# Side-chain swaps in a minibinder against a mycobacterial pyridoxamine 5'-phosphate oxidase domain protein

The starting design was a 72-residue minibinder, modelled with three strands and a loop against a Mycobacterium pyridoxamine 5'-phosphate oxidase N-terminal domain-containing protein. All structures and binding effects here were computed, and none was measured.

Target sequence: MGEFDPKLRFAQSPVARLATSTPDGTPHLVPVVFALGARRPAEATGADVIYTAVDAKRKTTQRLRRLANLEHNPRASVLVDSYADDWTQLWWVRADGVAAIHRDGEVMRAAYRLLRAKYTQYQSVPLNGPVIAIAVQRWASRHA

Starting design: GKKTKRFSKLYMVPVKPNPTAKEIEKLKKESVAEVKKGLKKAGKKLVSISPRVVSKKNMILYISVDYEIEVN

Backbone model:
């Protein structure tokens, strides 16, 4: 019997749901592709970091709202779940943390390397927009 | 302190499709070194540490570093 490893389940999932708040506290929830990593190697005992990139060329309402929300309130949550009709196999993992937006620099480049390794689609889809880096403060999970 | 606590740190390492056994061992040792460095910086007393490859998916090698520190 293998043990449930919530961070591994989270890290390997192809999509997560990112929750942010508008300045007046209204919830905003969107699907994101993401990578889980650590801030540069010297962060071994520090927070885990979730990276997701925003398409720089497309100025959709959801793109702009996501960045604006985090600029006003950097608290964010990221949820991954797995549904099966056999409810003994259900699980979810949530990360709660504080976001920073990187428009250049080594954090952005490190995030791009992880995202390109996780998603082969970035071989043809441009990866050139801001990176949201969420420093995880708390992990929560459930499994049957 | 008389008590210990166990932790895991997950490293996601970009890799080529077919890393050799020697390359994998080097990455495991590097991950251990990073955890030790962080523990020393944080002033934590290390009791045990071991790396293991828990998965390879896409172009990422997943290494868990399991460690135990003294608490209380």
């Amino acid at each position: 019997m293998g043990e449930f490893d919530p961070k591994l389940r989270f890290a390997q999932s192809p999509v997560a749901r990112l929750a942010t708040s508008t300045p007046d506290g209204t919830p905003h929830l969107v699907p994101v592709v993401f990578a889980l990593g650590a801030r540069r190697p010297a962060e071994a005992t520090g927070a885990d970091v979730i990276y997701t990139a925003v398409d720089a060329k497309r100025k959709t309402t959801q793109r702009l709202r996501r960045l604006a929300n985090l600029e006003h309130n950097p608290r964010a949550s990221v949820l991954v779940d797995s549904y099966a009709d056999d409810w003994t196999q259900l699980w979810w993992v949530r990360a709660d943390g504080v976001a920073a937006i990187h428009r250049d620099g080594e954090v952005m480049r490190a995030a791009y390397r992880l995202l390109r390794a996780k998603y082969t689609q970035y071989q043809s889809v441009p990866l050139n927009g801001p990176v949201i880096a969420i420093a995880v403060q708390r992990w929560a999970s459930r499994h049957a | 302190g008389k008590k210990t606590k166990r932790f895991s740190k997950l490293y996601m390492v970009p890799v080529k499709p077919n890393p050799t056994a020697k390359e994998i061992e080097k990455l495991k040792k590097e991950s251990v070194a990073e955890v030790k460095k962080g523990l020393k910086k944080a002033g934590k007393k290390l009791v045990s540490i071991s790396p293991r490859v828990v998965s390879k998916k896409n172009m990422i090698l997943y290494i868990s570093v399991d460690y135990e520190i003294e608490v209380n």

Along the binder's first strand, K9 formed a salt bridge with target D48, while L10, M12 and P14 lay against target K7, L36, L114 and A117. The second strand met target L8 and Q12. On the third, M59 and I60 rested on the target helix bearing A117 and K118, and Y62 covered target L8, A11 and Q12.

Each variant was made from the parent sequence, meaning the best design up to that point. Residues belong to the binder unless marked as the target's.

1. M12→L/S55→T/N58→L changed a first-strand methionine touching target L36, a second-strand serine hydrogen-bonded to target Q12, and a loop asparagine bonded to the backbone of target K118. The set was a predicted loss for binding and was dropped. No reliable pose emerged. Leucine cannot make asparagine's side-chain hydrogen bond, which may have contributed.

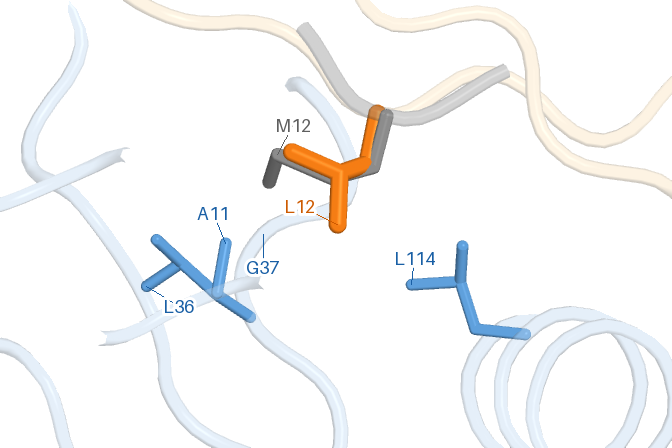
M12→L is shown near target A11, L36, G37 and L114, with the old side chain gray, the new one orange and target residues blue. Dashes in these pictures mark polar contacts in a single prediction; the text goes by what most predictions agree on, which may be fewer bonds.

2. L10→K/L39→A/V54→S replaced strand residues lying against target K7 (L10) and L8 (V54), plus a helix leucine that grazed target T45. With these swaps applied, contact was expected to weaken greatly, and the parent sequence stayed. The binder could not be placed with confidence, plausibly because so much nonpolar surface had gone at once.

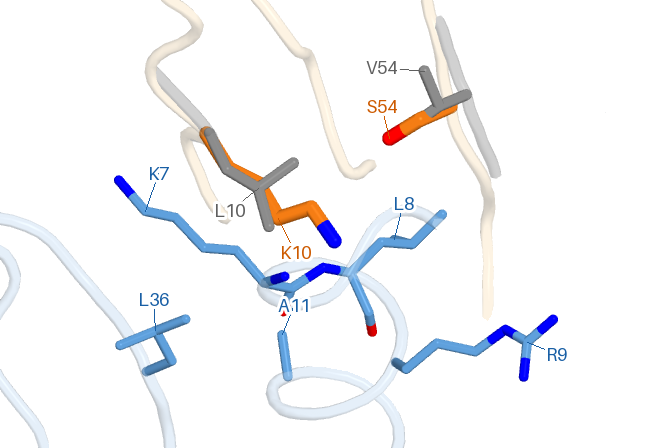
L10→K and V54→S are laid onto the parent's pose near target K7, L8, A11 and L36.

3. L10→V/V35→L/K57→S altered the leucine on target K7, a helix valine with no lasting target contact, and a loop lysine bonded to the backbone of target Q12. The swaps made for an essentially unchanged binder in the prediction and were not kept. V10 touched target K7 and L8, while S57 let go. New contacts elsewhere, including a salt bridge from R52 to target D5, may have compensated.

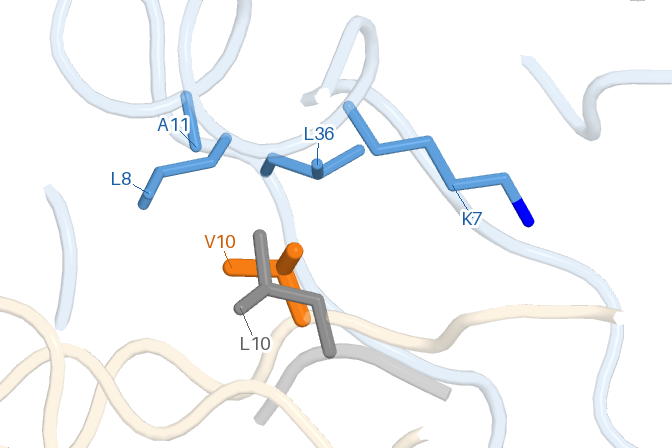
L10→V is shown with target K7, L8, A11 and L36.

4. K9→G/P14→I/I60→Y changed the lysine paired with target D48, the proline on target L114 and A117, and the isoleucine on target A117 and K118. This was a large computed loss for binding and was discarded. The pose was uncertain. Removing the salt bridge or crowding the target helix with an aromatic ring could each have been responsible.

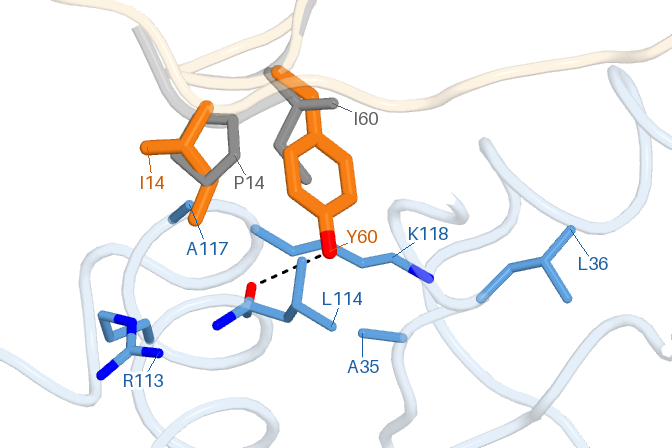
I60→Y and P14→I are shown near target L36, L114, A117 and K118.

5. V35→S put a small polar side chain in the binder's helix, where valine had made no steady target contact. With it applied, contact was predicted to strengthen, and the variant became the parent sequence. Serine made no steady contact either, so the interface did not explain the gain.

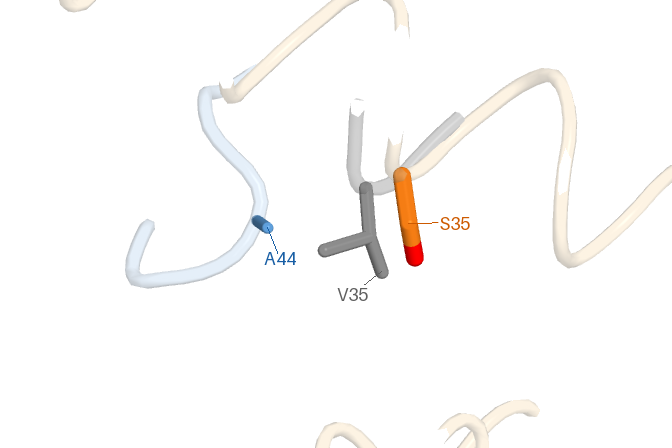
V35→S is shown beside target A44.

6. I60→L exchanged the third-strand isoleucine on target A117 and K118 for its isomer. This made for a worse predicted binder, so I60 stayed. Leucine reached the same two residues, suggesting a subtler cause: isoleucine branches next to the backbone, a shape that favors strands and may have fitted this surface more closely.

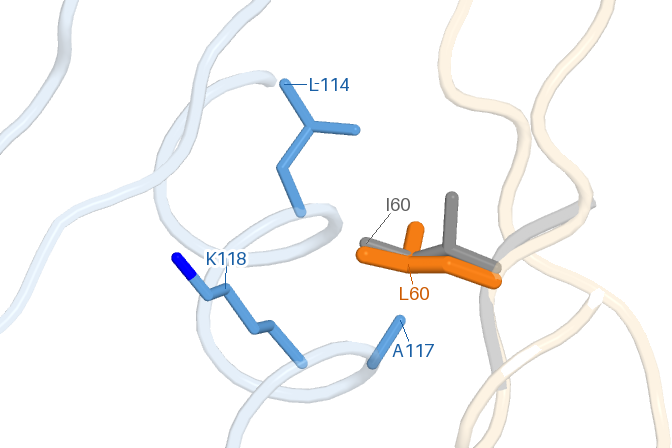
I60→L is shown with target L114, A117 and K118.

7. Y11→G removed a first-strand aromatic ring that had no lasting contact with the target. The swap was a modelled gain for binding and was carried forward. Glycine picked up no contact, leaving the result unexplained. Because glycine usually destabilizes strands, relief from an awkward tyrosine seemed likelier than a preference for glycine itself.

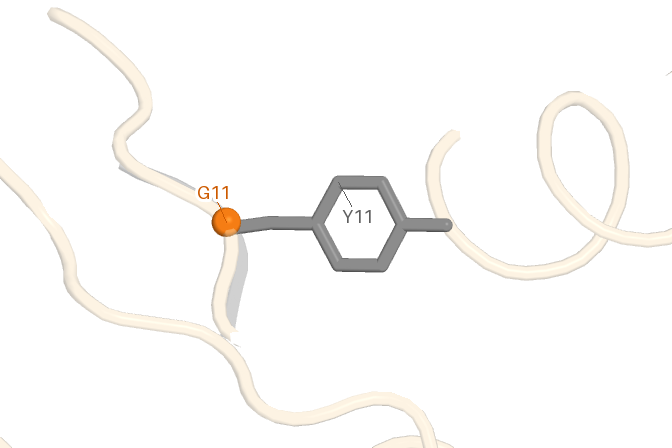
Y11→G is shown with no target residue close enough to draw.

8. K57→H/Y62→R/Y67→F changed the loop lysine on target Q12 and two third-strand tyrosines. Y62 had covered target L8, A11 and Q12, whereas Y67 had no steady partner. Contact was expected to weaken sharply under these swaps, and they were rejected. No dependable pose was found. Since K57 had been replaced without evident cost in variant 3, a charge on Y62's largely nonpolar patch was a reasonable suspect.

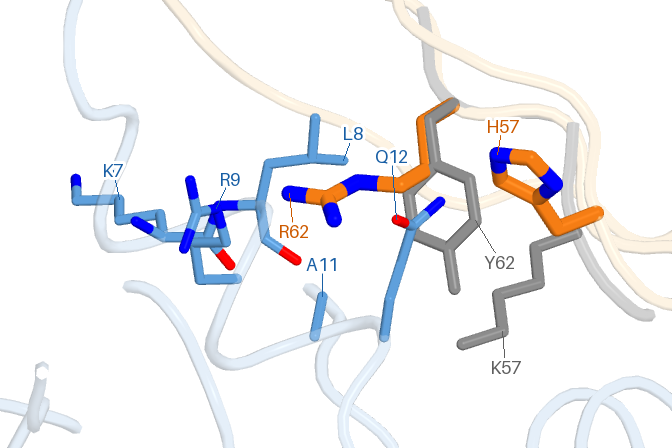
Y62→R and K57→H are laid onto the parent's pose near target L8, A11 and Q12.

9. M59→L/I60→R/Y62→H rewrote the third strand, where M59 shared a backbone hydrogen bond with target A117, I60 touched target A117 and K118, and Y62 lay over target L8, A11 and Q12. The swaps made for a far worse binder in the model and were dropped. The variant had no trustworthy placement, perhaps because two packing residues had become more polar together.

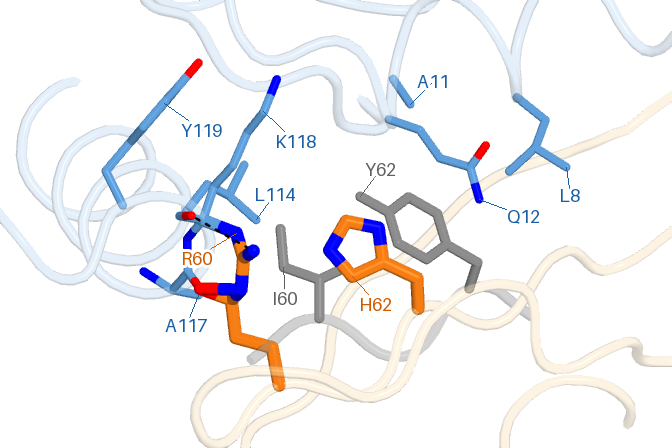
I60→R and Y62→H are shown near target L8, A11, Q12, A117 and K118.

10. M12→L/S55→G/M59→R changed residues that met target L36 and G37, target Q12, and target A117, respectively. The combination was a large predicted loss for binding, leaving the parent sequence in place. L12 retained only target L36, G55 just brushed target Q12, and R59 grazed target A117 and Q123. The cost was probably spread over these loosened sites.

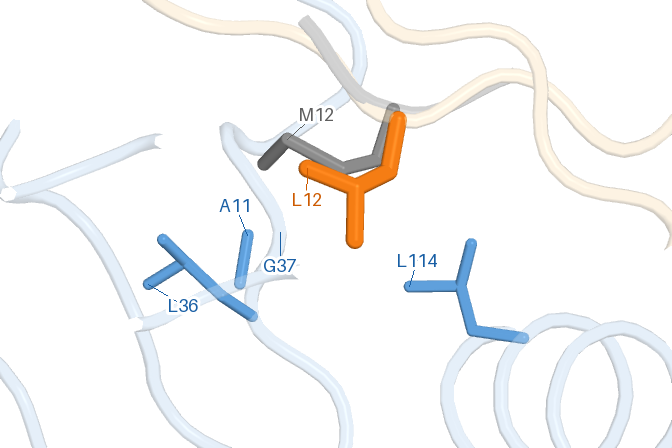
M12→L is shown with target A11, L36, G37 and L114.

11. F7→K/G11→M/K44→A altered two first-strand positions and a loop position, none in steady contact with the target. With the swaps applied, contact was computed to strengthen, and all three entered the parent sequence. M11 lay against target loop residues A38, P41 and A44, binder A44 brushed target T45, and binder K7 stayed free. The pose shifted: S8 bonded to target K7, and K9 gave up its salt bridge while gaining the backbone of target E43. Methionine's flexible nonpolar chain plausibly suited the loop, though it was not tested alone.

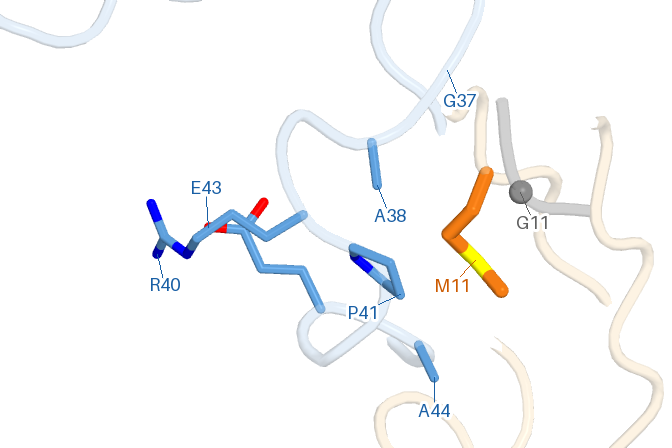
G11→M is shown near target A38, P41, E43 and A44.

12. S8→K/K9→R/M12→V changed three first-strand residues. S8 had bonded to target K7, K9 to the backbone of target E43, T45 and A47, and M12 had come to rest on target L114 and K118. The swaps made for a much worse predicted binder and were discarded. In a shifted pose, K8 paired with target E3, R9 held only target A44, V12 touched target G37, and L10 lost its backbone bonds to target A38 and D48. Arginine's broad tip may have fitted poorly where lysine's compact one had reached several backbone oxygens.

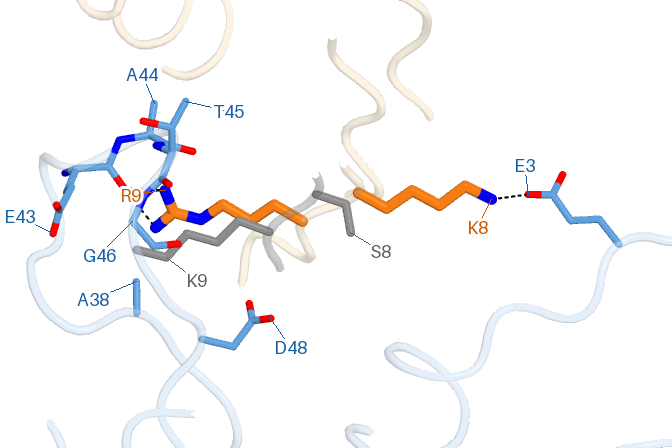
K9→R and S8→K are shown near target E3, E43, A44, T45 and D48.

13. E34→N/S35→V/R52→K changed two helix residues at target P41, one touching it and one bonded to its backbone, and a second-strand arginine paired with target D5. The set was a predicted gain for binding and became the parent sequence. N34 stayed on target P41, while V35 and K52 only grazed target A44 and L8, respectively. K9 lost some packing but bonded to the backbone of target G46, and M11 reached target R39. Better seating along the loop may have outweighed the lost polar contacts, and serine's earlier advantage may have depended on the earlier pose.

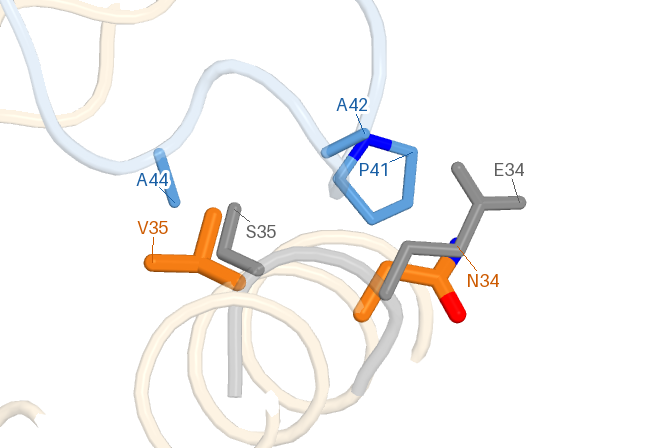
E34→N and S35→V are shown with target P41, A42 and A44.

14. G38→P replaced a helix glycine that lightly touched target P41 and A44. With this swap, contact was expected to weaken greatly, so glycine stayed. Proline pressed against target P41 and A42, but K9, L10 and M11 lost contacts with target G46, K7 and R39, respectively. Proline lacks the backbone NH that a helix uses, so it may have distorted the helix or displaced the target loop.

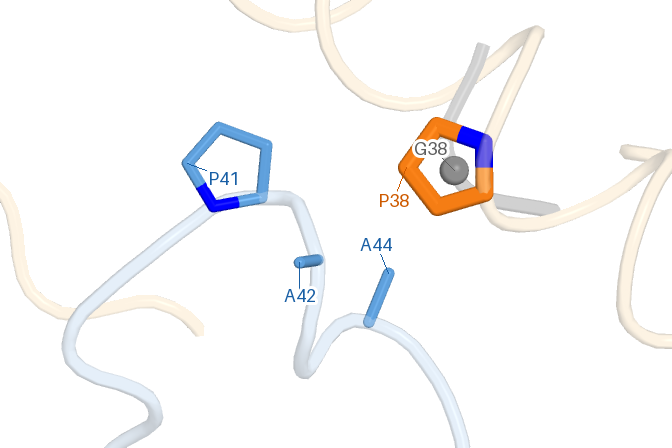
G38→P is shown with target P41, A42 and A44.

15. L10→M lengthened a first-strand residue that lay on target K7 and L36 and bonded through its backbone to target A38 and D48. It made for a practically unchanged binder in the computation and was not adopted. Methionine kept those contacts and added target L8, while K9 lost its bond to target G46. The site appeared to accept more than one nonpolar shape.

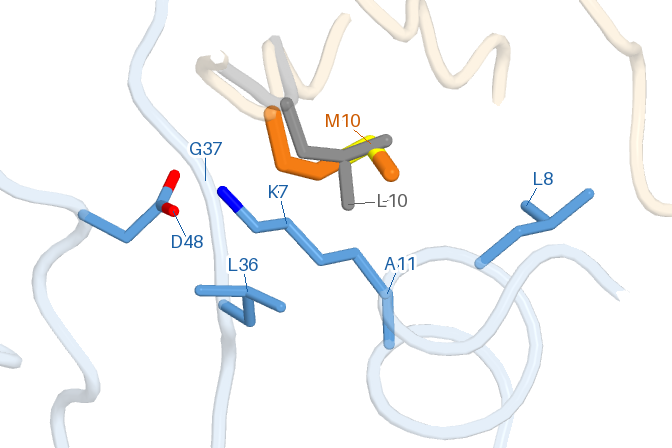
L10→M is shown near target K7, L8, L36 and D48.

16. M11→R/N34→E/K52→R replaced the methionine lying along target A38, R39, E43 and A44, and restored earlier residues at positions touching target P41 and grazing target L8. This was a large modelled loss for binding and was not kept. All three new side chains made only glancing contact, and K9 lost part of its hold on the loop. A positive charge near target R39 may have been unfavorable, but the two reversions could also have contributed.

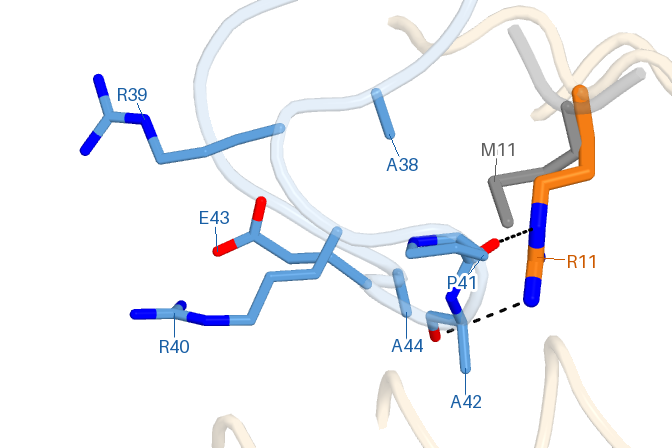
M11→R is shown near target A38, R39, R40, P41 and E43.

17. K9→N/M12→L/I60→P changed the lysine bonded along the target loop, the methionine on target G37 and L114, and the isoleucine on target K118. With these applied, contact was predicted to weaken severely, and the parent sequence stood. No pose was reliable. Asparagine probably lacked lysine's reach, and proline may have disrupted the third strand.

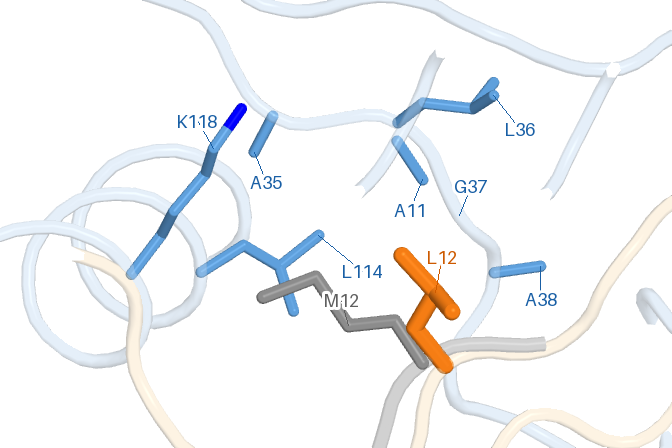
M12→L is laid onto the parent's pose near target L36, G37, A38, L114 and K118.

The best design was variant 13, predicted to bind far better than the start and modelled with a confident interface. Its net changes were F7→K/Y11→M/E34→N/K44→A/R52→K, position 35 having returned to valine.

Final design: GKKTKRKSKLMMVPVKPNPTAKEIEKLKKESVANVKKGLKKAGAKLVSISPKVVSKKNMILYISVDYEIEVN

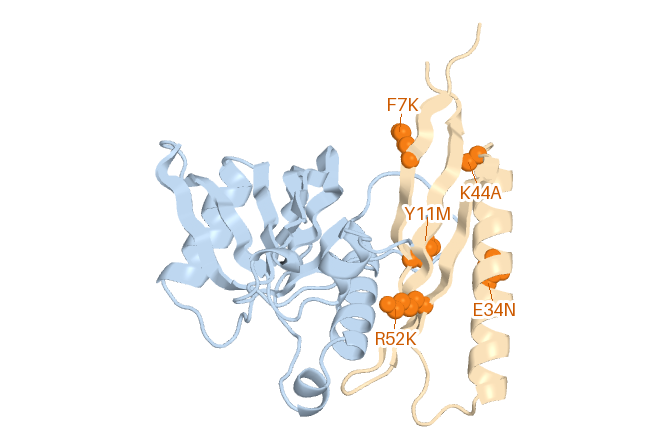
The final complex is shown with the target pale blue, the binder pale orange and side chains that differ from the start as orange spheres.

The predictions favored a first strand running along the target loop from L36 to D48, with the backbones of binder positions 10 and 12 bonded to target A38. The preferred strand had serine at 8 to bond with target K7, lysine at 9 to reach the loop's backbone, a nonpolar residue at 10, and methionines at 11 and 12. On the third strand, isoleucine at 60 suited target K118, tyrosine at 62 covered target L8 and A11, and tyrosine at 67 met target T45 and G46.

Single swaps argued against leucine at 60, proline at helix position 38 and, in the earlier pose, tyrosine at 11. Grouped swaps argued less directly against replacing K9 or M12, or putting positive charge at 10, 11, 59, 60 or 62. Salt bridges appeared dispensable, since those to target D48 and D5 were both lost in variants predicted to bind better. Overall, the models favored hydrogen bonds to the target's backbone, flanked by closely fitting nonpolar side chains.